Side-chain changes in a minibinder against cytochrome c-552

The starting design is a helical minibinder of 91 residues that lays its first two helices against cytochrome c-552 from Pseudomonadota, mostly over the target's loops. All structures and binding effects described here are computed, and however plausible they look, none has been measured.

Target: MNNRKHFRHVVASALVLLTTTPNIWAAEVSGADLFTNTCAACHGDAGVGIPGLAPPLQNAELWQRLGSKGNEYIAGVMTAGLSGTITVDGIKYQAMVMPPQSMVESEELVKIAEYVLTTLNGSDALPDVVLIDKLKATPLSHKELRAIREQK

Starting design: SPLELEILKFRSYVAMFISLQKFEKTKDKERYKEFLKELYESTDYNRKKFREKVKKIPPKSEEERELMEKMVNGLDEIYEILKKKVEEVER

The two are predicted to dock like this:
Amino acid sequence: MNNRKHFRHVVASALVLLTTTPNIWAAEVSGADLFTNTCAACHGDAGVGIPGLAPPLQNAELWQRLGSKGNEYIAGVMTAGLSGTITVDGIKYQAMVMPPQSMVESEELVKIAEYVLTTLNGSDALPDVVLIDKLKATPLSHKELRAIREQK
Amino acid sequence: SPLELEILKFRSYVAMFISLQKFEKTKDKERYKEFLKELYESTDYNRKKFREKVKKIPPKSEEERELMEKMVNGLDEIYEILKKKVEEVER
């Protein structure tokens, strides 16, 4: 049985996609490129989501409702991850897991958040490096994050 | 299409497993253990649904049938690896 061979082929294909970079200056890597390399495998290109697996991040209602709390929410989820059950547009996402992204540089997480909040959703909110560093050091619980998400 | 959605789900679990392996190399053992246990439980739940959905999709070619079989077996392999890792951290 060649189970490891089949698994390696699928993993290798994903790794090749993640390691290919355009010939651009590293200091000018866009939030869209960072999102594609870090988030899109689960959230889909441009954050459209994958039904039953990962909710859309194009969700203007959510970000408008959270307002400035959106900064804490997105920074908290990126640094601590998220698990359990959430509901998006009446659809339950059960047994969901979003990995913590705390190994990603805080400056890069700011660029990802800007892409999601501003480019994808038109929000005025934007977390800064200070907030992200704080939440890397003292992560919010997944329960706290779900409570923030469900605020009126 | 139904098959395309199942392919995306499989790729997502591969990506999460790769993320776990990167996290395993960090010094944050507590976050690693939490992520590992959550991914293990999620994979166990969703591999069963994945198998059920894939079984209902008639393959259009021998190549498609082989891909579908490899994905089902691959997700079960990921599950077994996660199960062993959970046993190691709980020892």

On binder helix 1, L8 rests on target I50, while S12 and Y13 meet target L53. Binder M16 and F23, with F35 from helix 2, cover the nonpolar target residues V97, P99, P100 and M103. Also on helix 2, R31, E38 and S42 form hydrogen bonds to the target, and Y45 lies against target A95. Each mutant is made from the running best, initially this design, and compared with it. Changes always refer to binder residues.

Mutant 1. L39→M + S42→I + Y45→F alters helix 2, where L39 grazes target V97, S42 touches V97 and hydrogen-bonds to the target backbone at A95, and Y45 rests on A95. The predicted effect is reduced binding. I42 contacts target A95, M96 and V97, but M39 and F45 find no stable partner. Binder M16 also loses target P99, and binder E38 loses target S83 and H142. Isoleucine cannot replace the serine's hydrogen bond, which may contribute, although no change is tested alone.

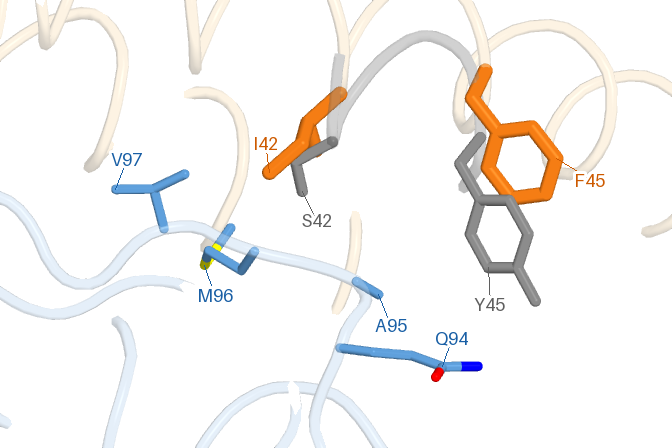
S42→I and Y45→F near target Q94, A95, M96 and V97, with old side chains in gray, new ones in orange and target residues in blue. Throughout, dashed lines are the polar contacts of just the one model drawn; only those that persist from model to model count as bonds in the text.

Mutant 2. K22→R replaces a helix 1 lysine that has no persistent target contact. With this change, the binder is predicted to bind about equally well. R22 reaches target M103, but the added contact apparently counts for little, and the change is not kept.

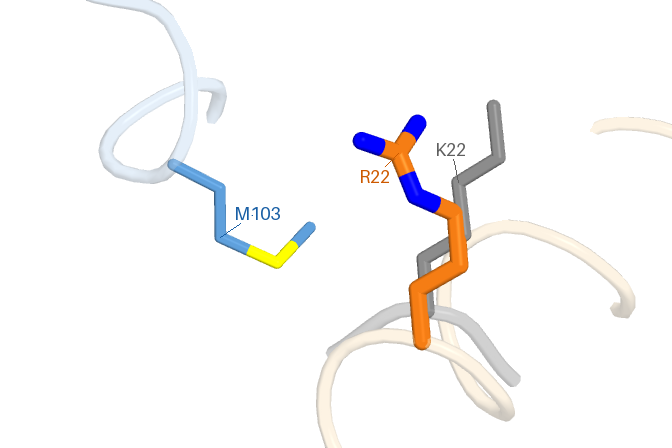
K22→R beside target M103.

Mutant 3. A15→H + S19→I + F23→Y alters three successive turns of helix 1. A15 only brushes target A41, S19 only brushes target P99 and M103, and F23 lies against target P100 and M103. Per the model, the combination probably enhances recognition of the target, and it becomes the running best. H15 rests on A41 and hydrogen-bonds to the target backbone at T38, while I19 settles on P99. Y23 keeps the ring contacts and adds hydrogen bonds to the P100 backbone and to both backbone and side chain of target S102. The larger residues plausibly fill spare room while the hydroxyl satisfies polar groups on the loop, but the credit cannot be divided among the three.

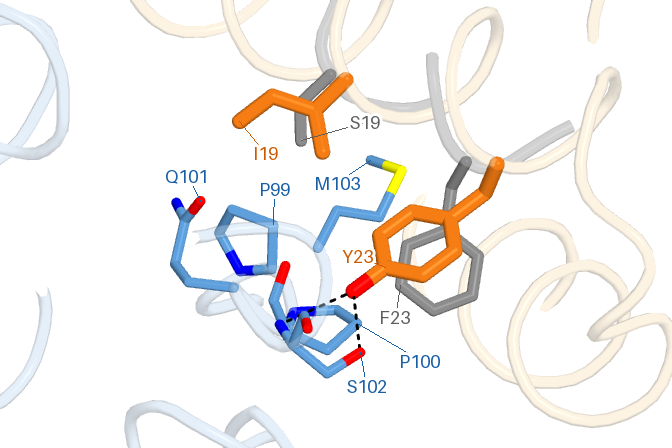
F23→Y and S19→I along target P99, P100, Q101, S102 and M103.

Mutant 4. S12→A removes a helix 1 hydroxyl. The serine hydrogen-bonds to the target backbone at A41 and touches target C42 and L53. Should the binder carry this change, its affinity is expected to rise, so the mutant becomes the running best. A12 gives up the hydrogen bond and retains both other contacts. Alanine favors a helix and is easier to bury against nonpolar neighbors, which may outweigh the lost bond.

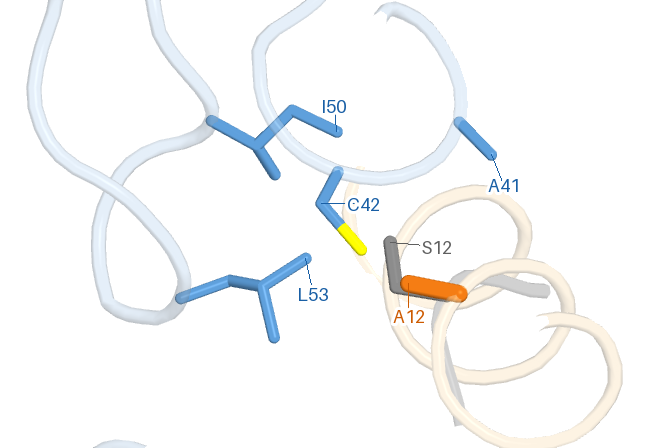
S12→A among target A41, C42, I50 and L53.

Mutant 5. I7→T changes a helix 1 residue that does not engage the target. Carrying it, the binder is probably no different in computed affinity from the running best. T7 makes no lasting contact either, which likely explains the indifference. I7 stays.

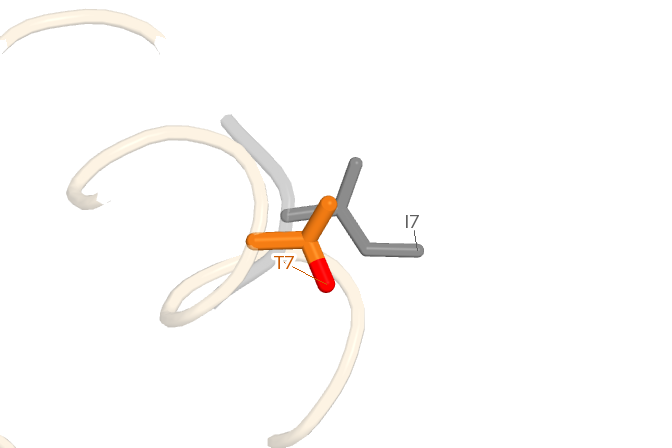
I7→T, with no target residue close enough to be drawn.

Mutant 6. L8→R puts a charged residue on helix 1 where leucine rests on target I50. The prediction is essentially unchanged binding. R8 still touches I50, although binder A12 loses target C42. The hydrocarbon stem of arginine may stand in for leucine. L8 is retained.

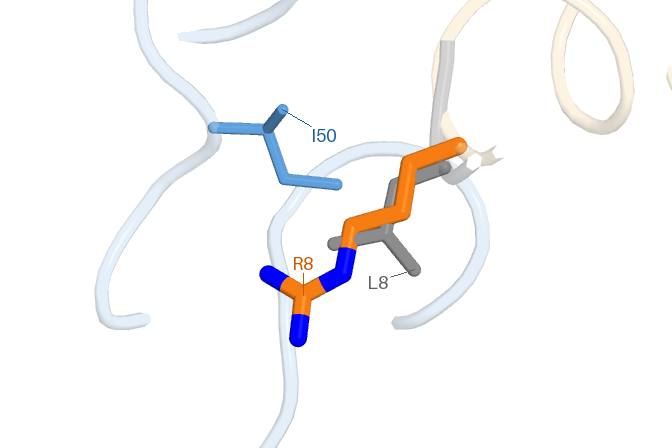
L8→R next to target I50.

Mutant 7. Y45→V shrinks the helix 2 residue that lies on target A95. If this change is made, the modelled binder holds the target about as well as before. V45 preserves the A95 contact, suggesting that an aromatic ring is dispensable here. The running best keeps Y45.

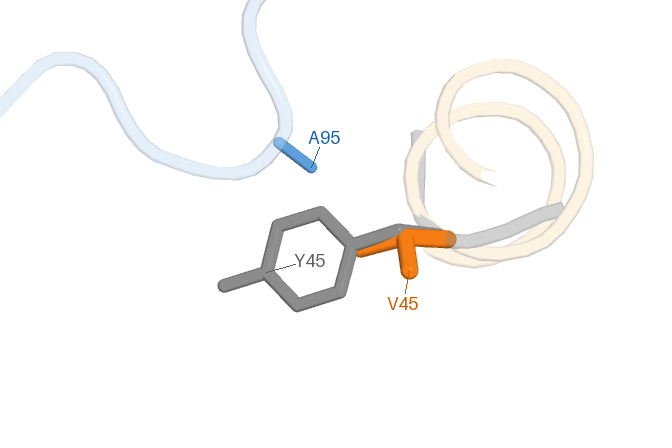
Y45→V next to target A95.

Mutant 8. L5→M + F35→Y + L39→Y spans both contact helices. L5 touches target P51, F35 covers target V97, P99 and P100, and L39 grazes V97. According to the model, recognition of the target probably remains intact. Each new residue repeats its predecessor's contacts, while binder L8 loses target I50. The added hydroxyls find no hydrogen-bond partner on the target, which may be why nothing is gained. None of the changes is carried forward.

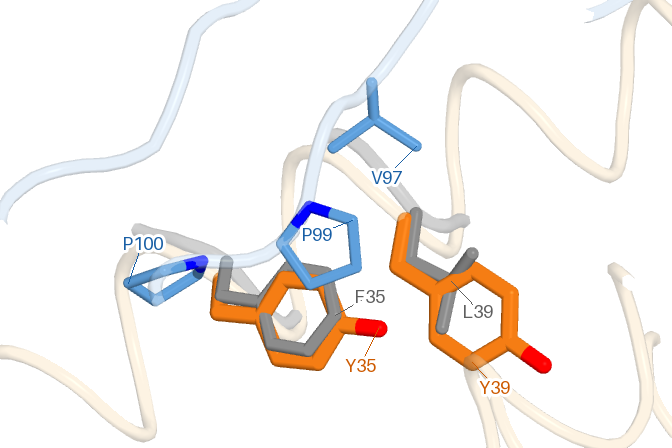
F35→Y and L39→Y near target V97, P99 and P100.

Mutant 9. K22→Q + F35→L + L39→P again involves both helices. In the running best, K22 now touches target M103, F35 spans target V97, P99 and P100, and L39 is in marginal contact with V97. With these changes, predicted affinity falls sharply, and the mutant is discarded. The binder shifts on the target: Q22 leaves M103, L35 holds only P100, and P39 meets V97. Binder A12 loses target C42, and binder Y23 loses its hydrogen bond to the P100 backbone. Proline lacks the amide hydrogen a helix needs, and leucine covers less surface than phenylalanine. Either could be responsible, but neither is isolated.

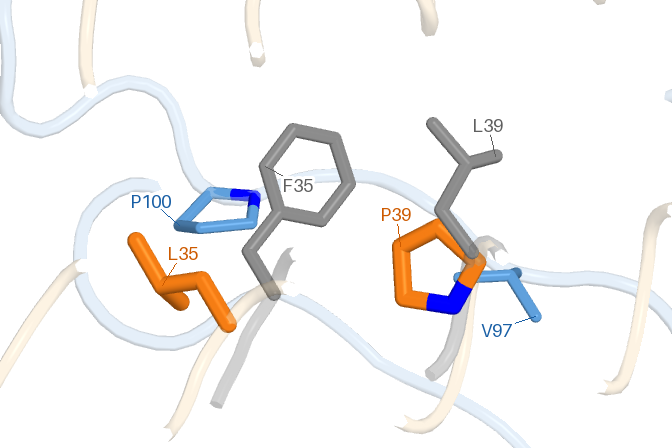
F35→L and L39→P near target V97 and P100, with the old binder laid onto the new pose.

Mutant 10. E38→D shortens an acidic helix 2 side chain that lies against target S83 and hydrogen-bonds to both S83 and target H142. Carrying it, the design is predicted to be a stronger binder than the running best, which it replaces. D38 forms neither hydrogen bond and instead sits against S83 and target V97. Binder E34 now touches H142, and binder R31 regains a starting contact with target P139. The shorter side chain may let helix 2 seat more closely.

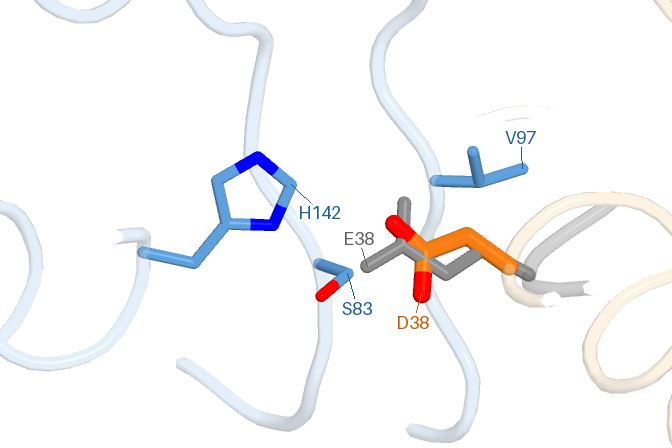
E38→D among target S83, V97 and H142.

Mutant 11. L8→R returns on the updated running best, where the leucine still contacts target I50. The computed effect on binding is negligible. R8 holds I50, this time with no loss elsewhere, so the position appears to tolerate either side chain. The change is not adopted.

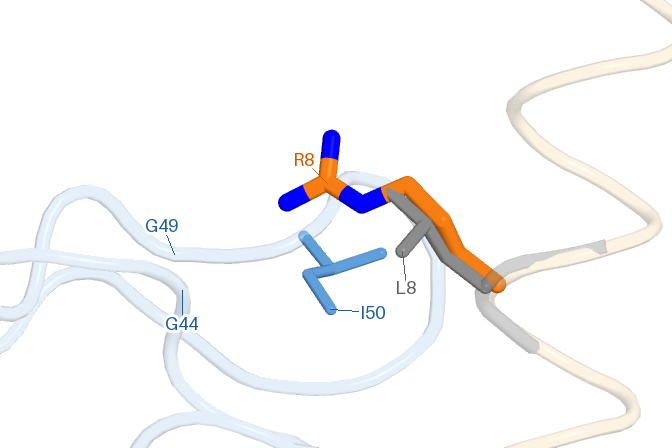
L8→R near target G44, G49 and I50.

Mutant 12. D38→Q exchanges the aspartate that sits against target S83 and V97 for a longer, neutral residue. Once this change is made, the binder is expected to bind less well, so D38 stays. Q38 keeps S83 and hydrogen-bonds to target H142, but it leaves V97, and binder E34 loses H142. Glutamate and glutamine both reach H142 and both trail aspartate, suggesting that a short side chain matters more than that bond.

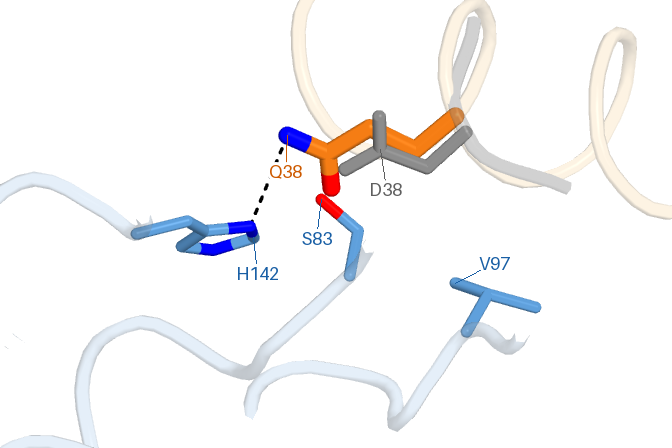
D38→Q among target S83, V97 and H142.

Mutant 13. I7→T is repeated, with the isoleucine still lacking a target partner. Per the model, it probably leaves recognition as it is. The threonine likewise stays clear of the target, consistent with a position outside the interface, and is not kept.

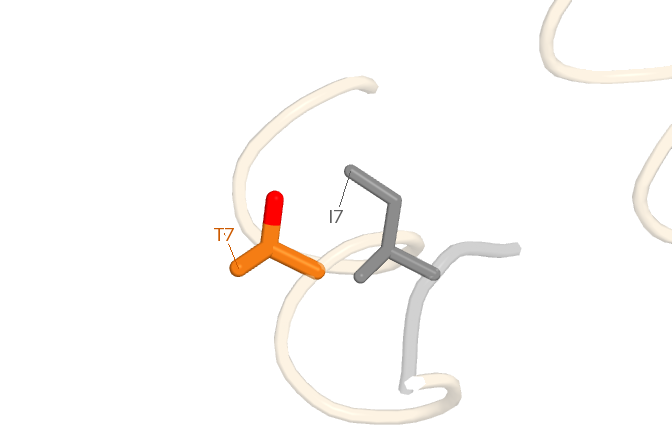
I7→T, with no target residue within drawing range.

Mutant 14. K22→R is retested with the lysine now resting on target M103. Should the binder carry it, predicted affinity holds steady. R22 makes the same contact, so the two long, basic side chains seem interchangeable. K22 remains.

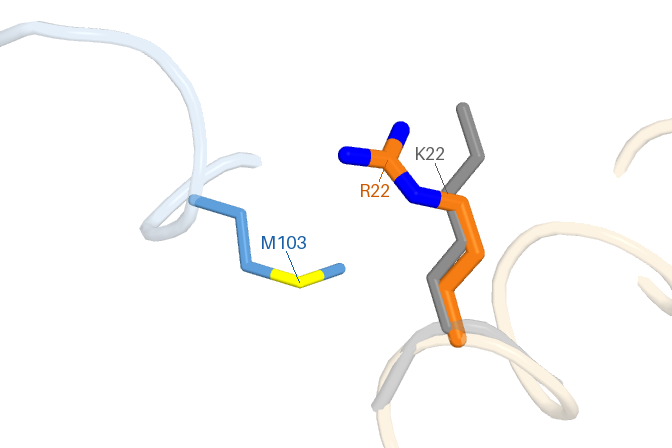
K22→R alongside target M103.

Mutant 15. E87→K reverses a charge on helix 3, at a residue with no stable target contact. The mutant is probably on a par with the running best in modelled binding. K87 also makes no contact, so the charge likely goes unfelt at the interface. The change is dropped.

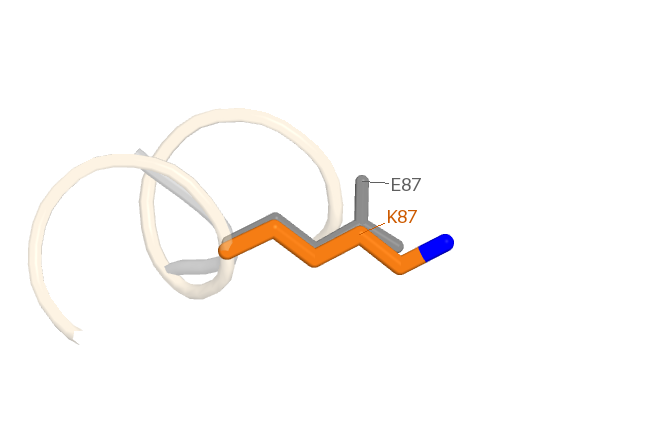
E87→K, with no target residue near enough to appear.

The best design overall is mutant 10, which carries S12→A + A15→H + S19→I + F23→Y + E38→D. It is predicted to bind far better than the start, and its interface is modelled with confidence.

Final design: SPLELEILKFRAYVHMFIILQKYEKTKDKERYKEFLKDLYESTDYNRKKFREKVKKIPPKSEEERELMEKMVNGLDEIYEILKKKVEEVER

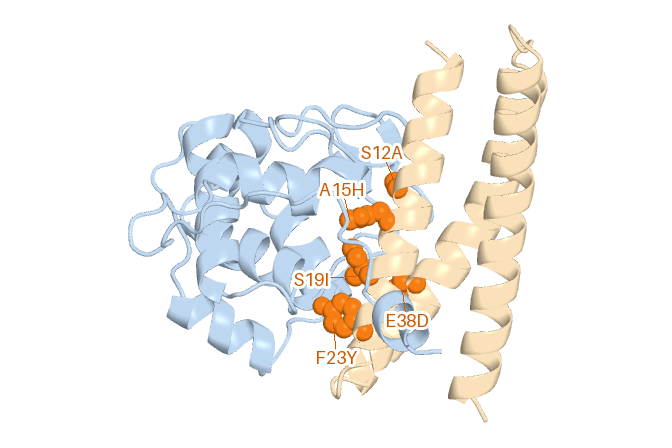
The whole final complex, with the target in pale blue, the binder in pale orange and side chains that differ from the start as orange spheres.

Against this target, the predictions favor nonpolar cover for the loop bearing V97, P99 and P100, supplied by binder M16, I19 and an aromatic ring at 35. They favor Y23, hydrogen-bonded to target P100 and S102, together with I19 and H15, three residues supported only as a set. In the final model H15 rests on target A41, without its bond to T38. Two positions suit compact side chains: alanine at 12, against target C42 and L53, and aspartate at 38, against target S83 and V97. Binder R31 adds hydrogen bonds to target T79, S102 and K136, and binder S42 and N46 bond to the backbone of target A95. Binder positions 7, 8, 22, 45 and 87 tolerate the single changes tried.

The predictions argue against restoring serine at 12 or lengthening residue 38 merely to gain a hydrogen bond. On the weaker evidence of combined changes, they also discourage proline within helix 2, a smaller residue at 35 and removal of the hydroxyl at 42.